Biochemist: What are the two proteins, and how does the starting design sit?

The target is a DUF4242 domain-containing protein from the Terrabacteria group: MHEQAAAEYLAECFWPGVKESDLRALDERVTASVASLAQDGGEVRYLGSLLMREDEVVLCRFEGPEASVRRVAEHAEIPFERILEASSSPWTGNQREEIER

The starting design is a 76-residue minibinder: MPRITIARIPDADYIYVLRDGEPKFRVTAREAREFGFPSLDDFIAFLRAGGRPDQVPSNAPPEGAERLRAHLRELA

Modelled complex:
Amino acid sequence: MHEQAAAEYLAECFWPGVKESDLRALDERVTASVASLAQDGGEVRYLGSLLMREDEVVLCRFEGPEASVRRVAEHAEIPFERILEASSSPWTGNQREEIER
Amino acid sequence: MPRITIARIPDADYIYVLRDGEPKFRVTAREAREFGFPSLDDFIAFLRAGGRPDQVPSNAPPEGAERLRAHLRELA
């Protein structure tokens, strides 16, 4: 599938001691904020939170315009340090073994 | 087919790399140089071009090469 996706962003949170219940609560809060702000444009989809356990970092993943994503993240009180631009693509390093590389 | 996501900001000297939505590692500009790349942008281009373990730069210090190979295994 080669369809272009909407712009993606990650809210980066340094969160020592984070637990699964914290992520569940965060996800609920963000979902509510997306719904609360949706009425005025700037479509935002929340794709969930991701934990990098070794780094003690939580990444909250979004699709939508950057300004809208930032508004949601602030409204939901995500403890983020930065909003990172994300770009996804097929990774051929594994699949190319069967064809050529 | 696996998908990778590279997440960055223009004024930071590091990136996150995710596989199928699962975060795998973070790499700084310093680490990219330890992997044998002149810059973080060169490392990103390497990942987008396929990023296989047998393509690790020959000039990489042994410790850096080993860490890079471990990262690449996480993407496989």
């Amino acid at each position: 599938m080669h369809e272009q996706a909407a712009a993606e962003y990650l809210a980066e949170c340094f969160w020592p001691g984070v637990k699964e219940s914290d992520l569940r609560a965060l996800d609920e809060r963000v979902t509510a904020s997306v719904a609360s702000l949706a009425q005025d444009g700037g479509e935002v989809r929340y794709l969930g939170s991701l934990l990098m356990r070794e780094d003690e970092v939580v990444l909250c993943r979004f699709e939508g315009p950057e300004a809208s994503v930032r508004r949601v993240a602030e409204h939901a009180e995500i403890p983020f340090e930065r909003i990172l631009e994300a770009s996804s693509s097929p990774w051929t390093g594994n699949q190319r073994e069967e064809i050529e590389r | 087919m696996p998908r990778i996501t590279i997440a960055r900001i223009p004024d930071a000297d590091y990136i996150y790399v995710l596989r199928d939505g699962e975060p795998k590692f973070r790499v700084t500009a310093r680490e990219a140089r330890e992997f044998g790349f002149p810059s973080l942008d060169d490392f990103i281009a390497f990942l987008r071009a396929g990023g296989r373990p047998d393509q690790v730069p020959s000039n990489a210090p042994p410790e850096g090469a080993e860490r890079l190979r471990a990262h690449l295994r996480e993407l496989a």

Structural biologist: All structures and binding effects here come from computation, not measurement. The binder's first strand pairs with the target's strand from E85 to S89. Binder Y14 and Y16 hydrogen-bond to target E12, with Y16 also lying across M52, V57, L59 and L84. Binder I4 and L75 rest against the target's loop residue W91.

Biochemist: What is the net effect of the first step, A76E?

Structural biologist: None is predicted. The binder's terminal alanine only grazes target W91 and N94, and glutamate finds no lasting partner. Binder L47's backbone hydrogen bond to W91 disappears without evident cost.

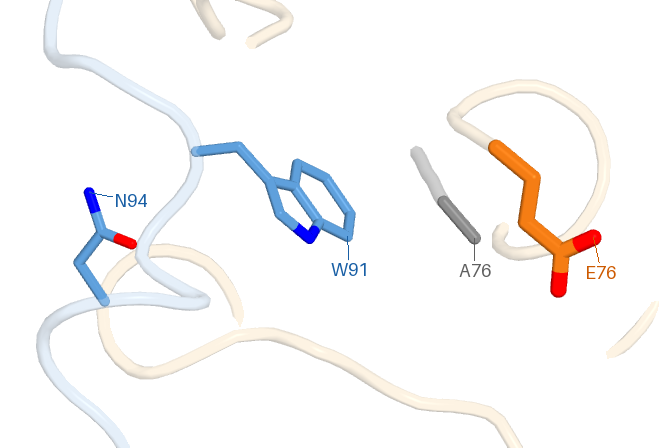
A76E near target W91 and N94, with the old side chain gray, the new one orange and target residues blue. In every panel, a dashed line is a polar contact in that particular model; some don't hold up in repeat predictions, and the text doesn't count them.

Biochemist: Does R3H+R8H+R26K enhance binding?

Structural biologist: No, predicted binding is about the same. In the first strand, H3 still lies against target S89 and P90, and H8 keeps the backbone hydrogen bond to E85. In the third, K26 loses the salt bridge to target D55, a loss this combination tolerates.

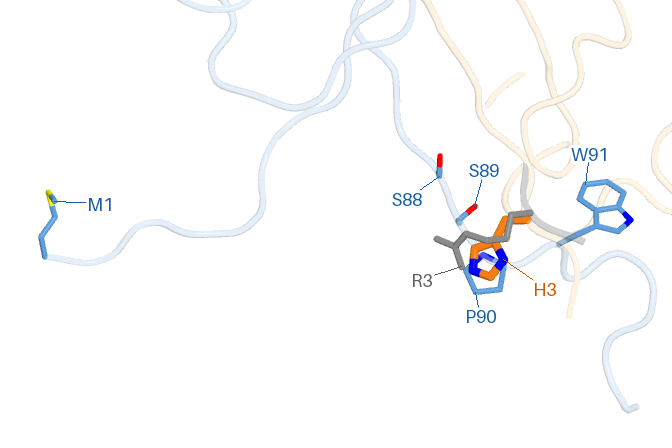
R3H with target M1 and S88 through W91.

Biochemist: Which binds more tightly, R26H or the parent sequence?

Structural biologist: Neither; they are modelled as equivalent. Histidine replaces the salt bridge to target D55 with a hydrogen bond, so a full positive charge seems unnecessary here.

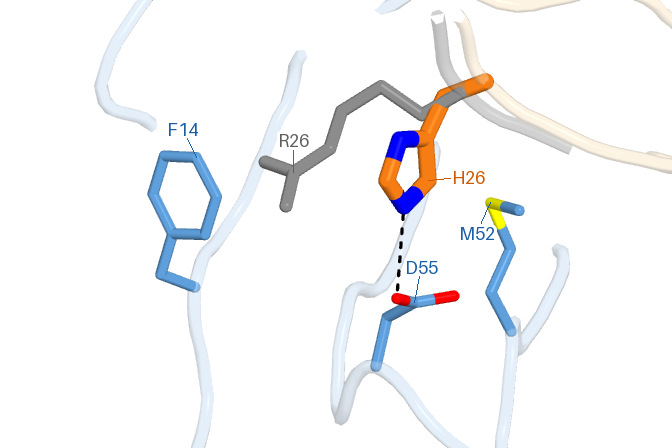
R26H with target F14, M52 and D55.

Biochemist: Would R3I disrupt binding?

Structural biologist: No, it looks undisturbed in the prediction. Isoleucine covers target S89 and P90 as arginine does, suggesting that this contact needs no charge.

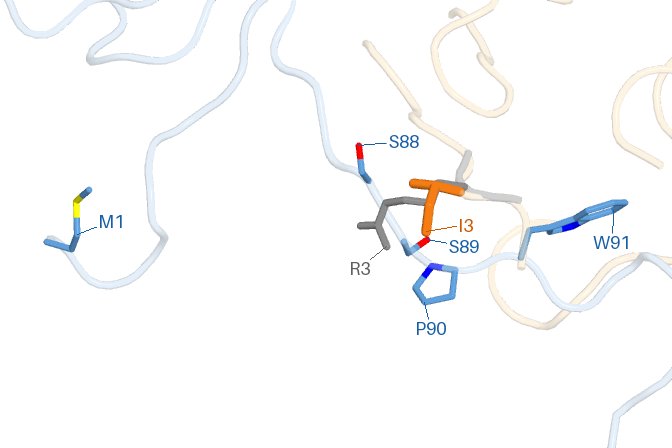
R3I with target M1 and S88 through W91.

Biochemist: Would you expect I6Y+G21F+G50Y to destabilise the complex?

Structural biologist: Yes, the model has it less stable. Binder loop residue F21 gains contacts with target E8 and R61, but the binder shifts. Y6 loses the strand hydrogen bond to S87, loop residue Y50 loses the one to W91, and binder P2's bond to W91 goes too. Disturbed strand pairing is a plausible cause, though no single substitution can be blamed.

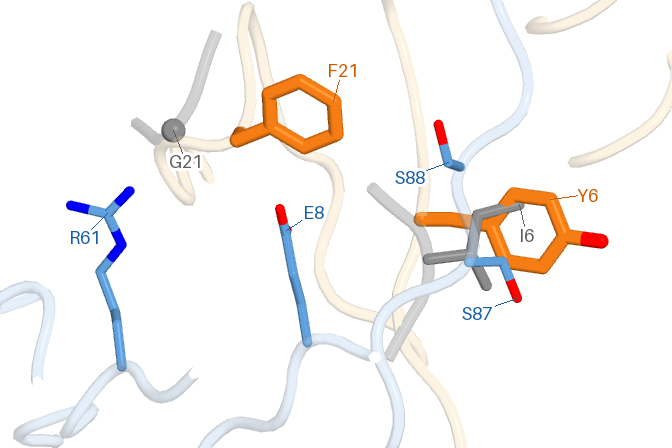
I6Y and G21F with target E8, R61, S87 and S88.

Biochemist: Should I prioritize L47A?

Structural biologist: No, predicted binding falls sharply. L47, in the binder's second helix, hydrogen-bonds to target W91 through its backbone. Alanine could do that too, yet the variant has no reliable placement on the target. Perhaps leucine's bulk supports the binder's fold.

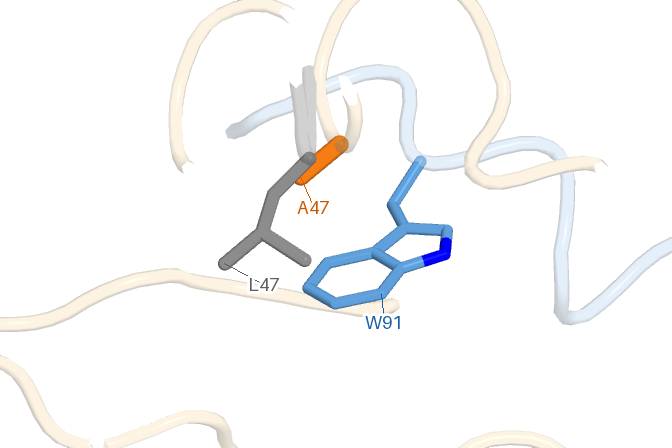
L47A with target W91.

Biochemist: What is the net effect of I4L?

Structural biologist: A predicted gain, so it joins the parent sequence. Both first-strand residues make a backbone hydrogen bond to target S89 and press against W91, but now binder R19 also reaches W91. Leucine's different branching may suit the space around that ring better.

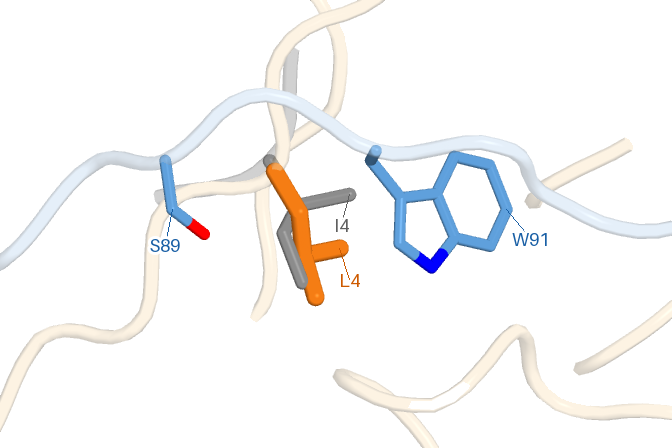
I4L with target S89 and W91.

Biochemist: Does F25I enhance binding?

Structural biologist: No, it is predicted to reduce it. Either side chain at this third-strand position merely brushes target M52. Neighbouring R26 loses its salt bridge to target D55, but that bridge has seemed dispensable, so the contacts leave the decline unexplained.

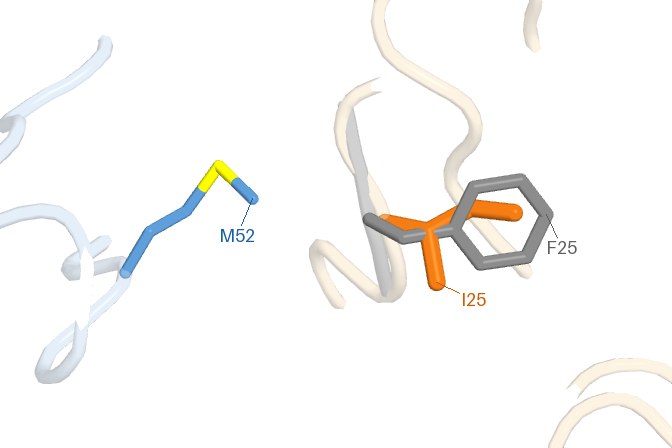
F25I with target M52.

Biochemist: Which binds more tightly, R3Y+T5V+L47A or the parent sequence?

Structural biologist: The parent sequence, by a wide predicted margin. The variant has no trustworthy docked arrangement. Valine cannot reproduce T5's side-chain hydrogen bonding at target S88, but L47A alone has a similar outcome, so the two strand substitutions cannot be judged.

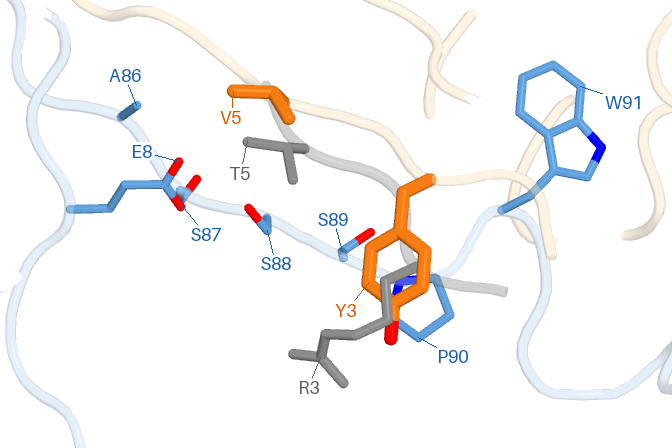
R3Y and T5V with target E8 and A86 through W91.

Biochemist: Would L18H disrupt binding?

Structural biologist: Yes, predicted binding weakens. This second-strand leucine only skims target L10 and L50, whereas histidine settles against L50, and binder R26 loses its salt bridge. A polar ring may suit these greasy surroundings poorly despite the closer contact.

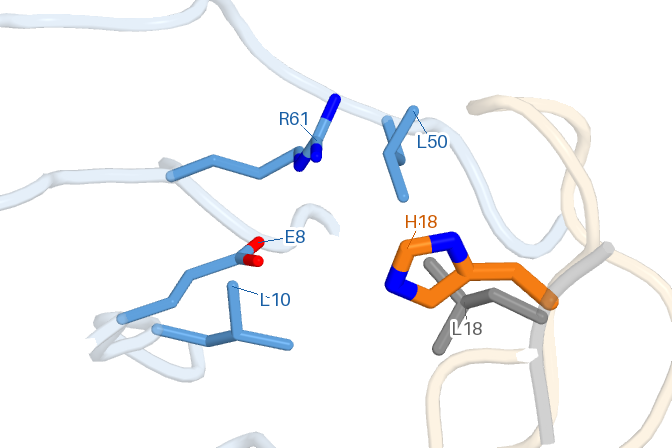
L18H with target E8, L10, L50 and R61.

Biochemist: Would you expect L47S to destabilise the complex?

Structural biologist: Yes, severely, according to the model. Serine keeps the backbone hydrogen bond to target W91, although binder R26's salt bridge is lost. With alanine also faring badly, I infer that the large hydrophobic side chain matters, probably within the binder itself.

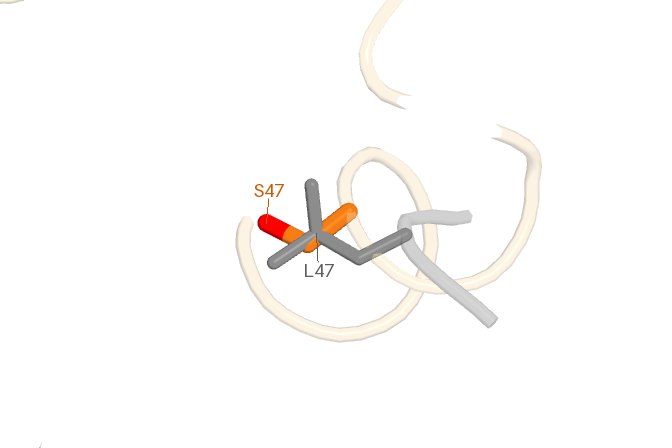
L47S, with no target residue close enough to be drawn.

Biochemist: Should I prioritize I9D?

Structural biologist: Yes, predicted binding rises, and the parent sequence now carries I4L+I9D. In the loop after the first strand, isoleucine touches target R82 and L84. Aspartate gives up L84 but forms a salt bridge with R82, which binder A12 now contacts too. The complementary charge plausibly helps.

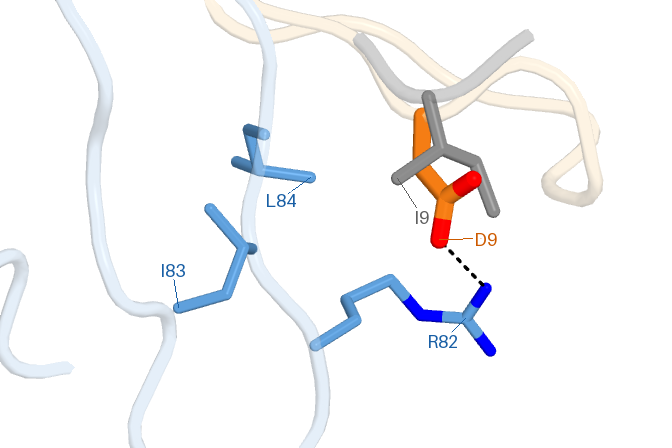
I9D with target R82, I83 and L84.

Biochemist: What is the net effect of R26K by itself?

Structural biologist: No appreciable change is predicted. In this parent sequence R26 already has only glancing contact with target M52, D55 and V57, and lysine, equally positive, stays similarly detached.

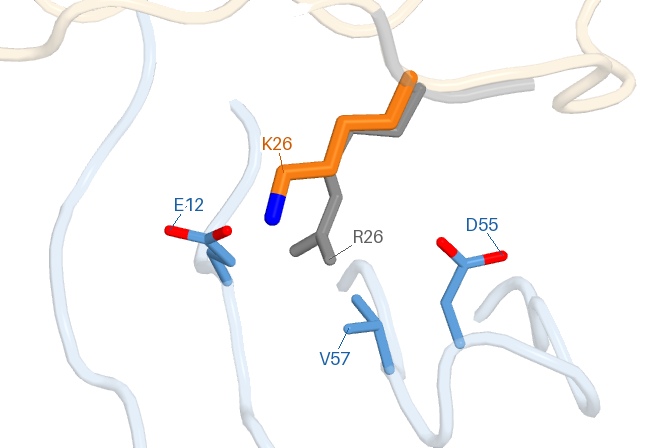
R26K with target E12, D55 and V57.

Biochemist: Does M1L enhance binding?

Structural biologist: No, computed binding is essentially unaltered. At the binder's N-terminus, either hydrophobic side chain leans on target P90.

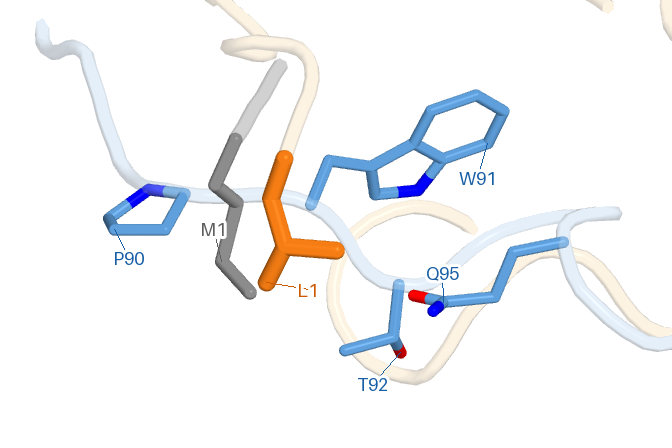
M1L with target P90, W91, T92 and Q95.

Biochemist: Which binds more tightly, Y16D+R26V+G50Y or the parent sequence?

Structural biologist: The parent sequence is predicted to be far tighter. D16 abandons the second-strand tyrosine's hydrophobic patch and replaces its hydrogen bond to target E12 with a nearby like charge. V26 makes little contact, Y50 loses glycine's backbone bond to target N94, and binder Y14 loses its bond to R82. I suspect Y16D most, but it is not isolated.

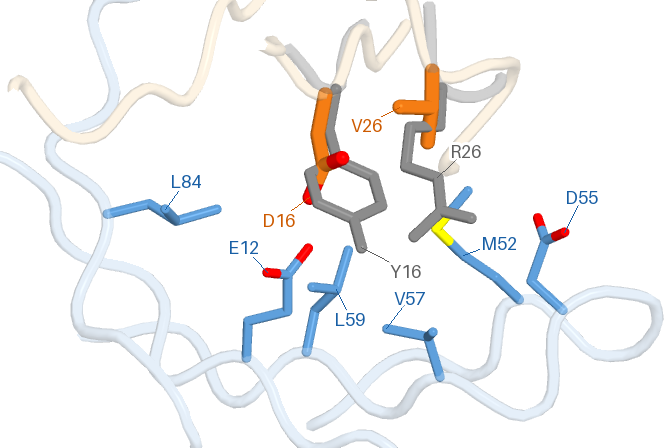
Y16D and R26V with target E12, M52, D55, V57, L59 and L84.

Biochemist: Would P23R+G50R+P57E disrupt binding?

Structural biologist: Yes, the predicted loss is large. Third-strand P23 sits on target L50 and M52, a nonpolar surface that arginine fails to engage. R50 loses the backbone bond to target N94, and loop position 57 stays out of steady contact. Either loss could matter, as could altered backbone shape from replacing prolines and glycine.

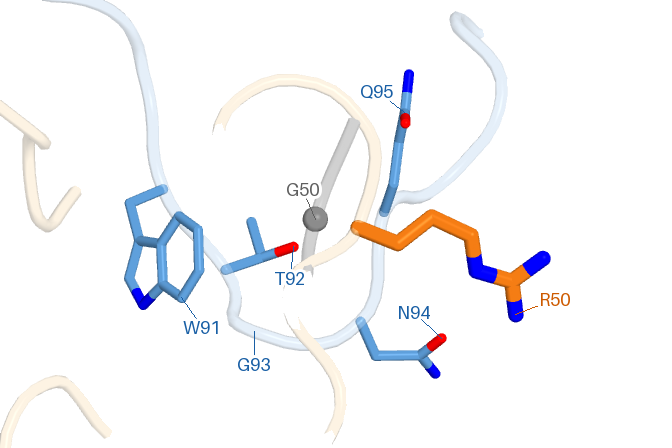
G50R with target W91 through Q95.

Biochemist: Would you expect R8Y to destabilise the complex?

Structural biologist: Yes, lower stability is predicted. Tyrosine keeps the first strand's backbone hydrogen bond to target E85, so the contacts do not explain it. Positive charge near E85 might help, although histidine is tolerated in an earlier combination.

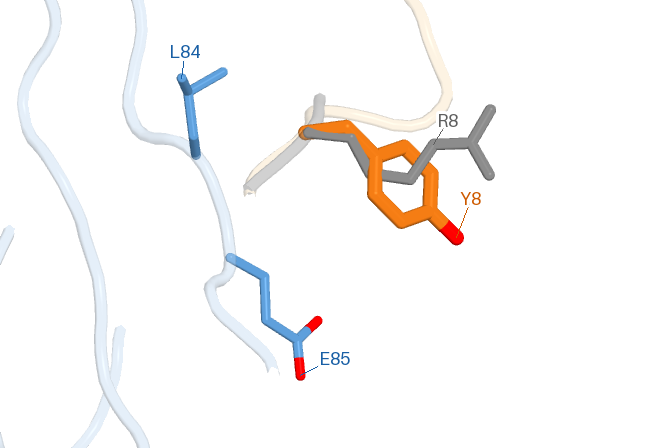
R8Y with target L84 and E85.

Biochemist: Should I prioritize K24W+R26K+H71K?

Structural biologist: Yes, binding is predicted to improve, and all three enter the parent sequence. Third-strand W24 hardly touches target M52, like the lysine it replaces, K26 now rests on D55, and position 71, in the third helix, has no steady contact either way. Binder M1 and P2 gain packing on target W91, and R3 on P90, while a few other contacts lapse. R26K alone is neutral, so the benefit may be indirect, and I cannot assign it to one substitution.

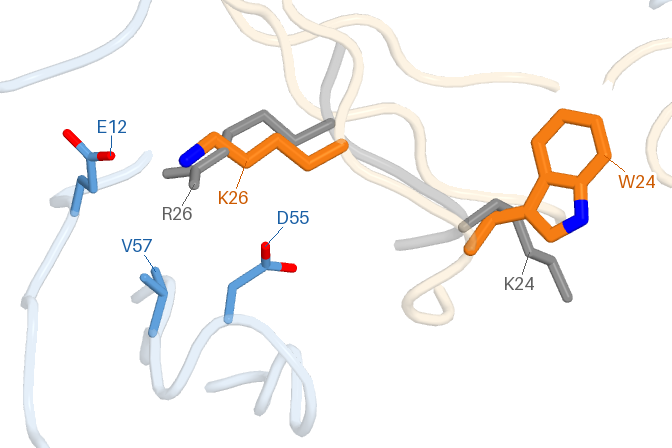
R26K and K24W with target E12, D55 and V57.

Biochemist: What is the net effect of D9Y?

Structural biologist: None to speak of in the prediction, so D9 stays. Tyrosine loses the salt bridge but lies against both target R82 and L84. Its broad ring may make up for the missing charge.

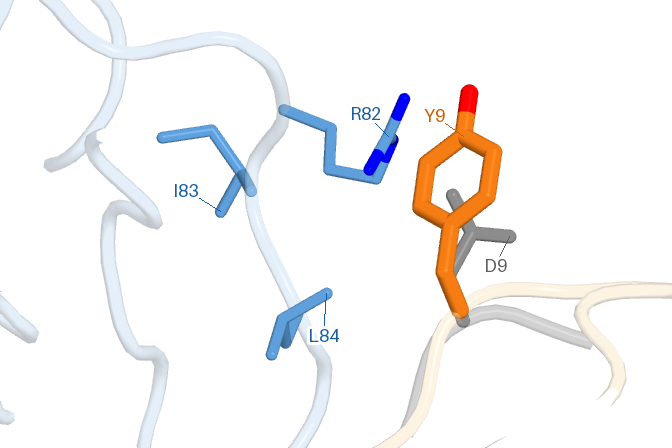
D9Y with target R82, I83 and L84.

Biochemist: Which design comes out best overall?

Structural biologist: The one carrying I4L+I9D+K24W+R26K+H71K. Its interface is modelled with confidence, and it is predicted to bind far better than the starting design.

Its sequence is: MPRLTIARDPDADYIYVLRDGEPWFKVTAREAREFGFPSLDDFIAFLRAGGRPDQVPSNAPPEGAERLRAKLRELA

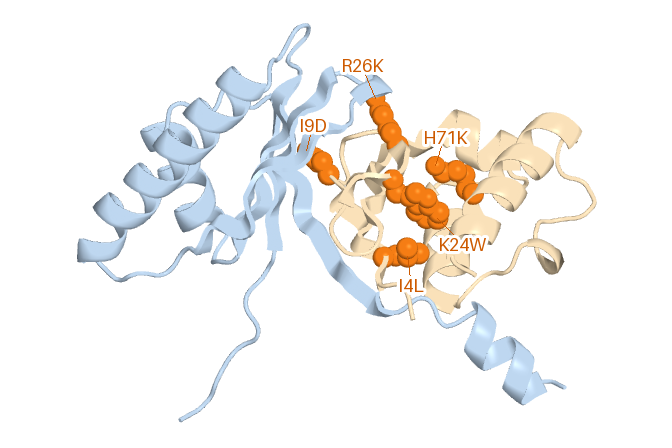
The whole final complex, with the target pale blue, the binder pale orange and side chains that differ from the start as orange spheres.

Biochemist: What does this target want from a binder?

Structural biologist: The predictions favor backbone pairing from binder positions 2, 4, 6 and 8 to target W91, S89, S87 and E85, with hydrophobic side chains around W91, notably leucine at 4. Opposite target R82, aspartate or tyrosine serves at binder position 9. The best design also keeps Y14 and Y16 bonded to target E12, and Y16, L18 and P23 on the target's hydrophobic sheet face. Binder positions 1, 3, 26 and 76 tolerate the alternatives tried singly.

Above all, the predictions argue against shrinking binder L47, and also against F25I, L18H and R8Y. Acid at 16, arginine at 23, tyrosine at 6 and bulky replacements for G50 look risky too, though that evidence comes only from combinations.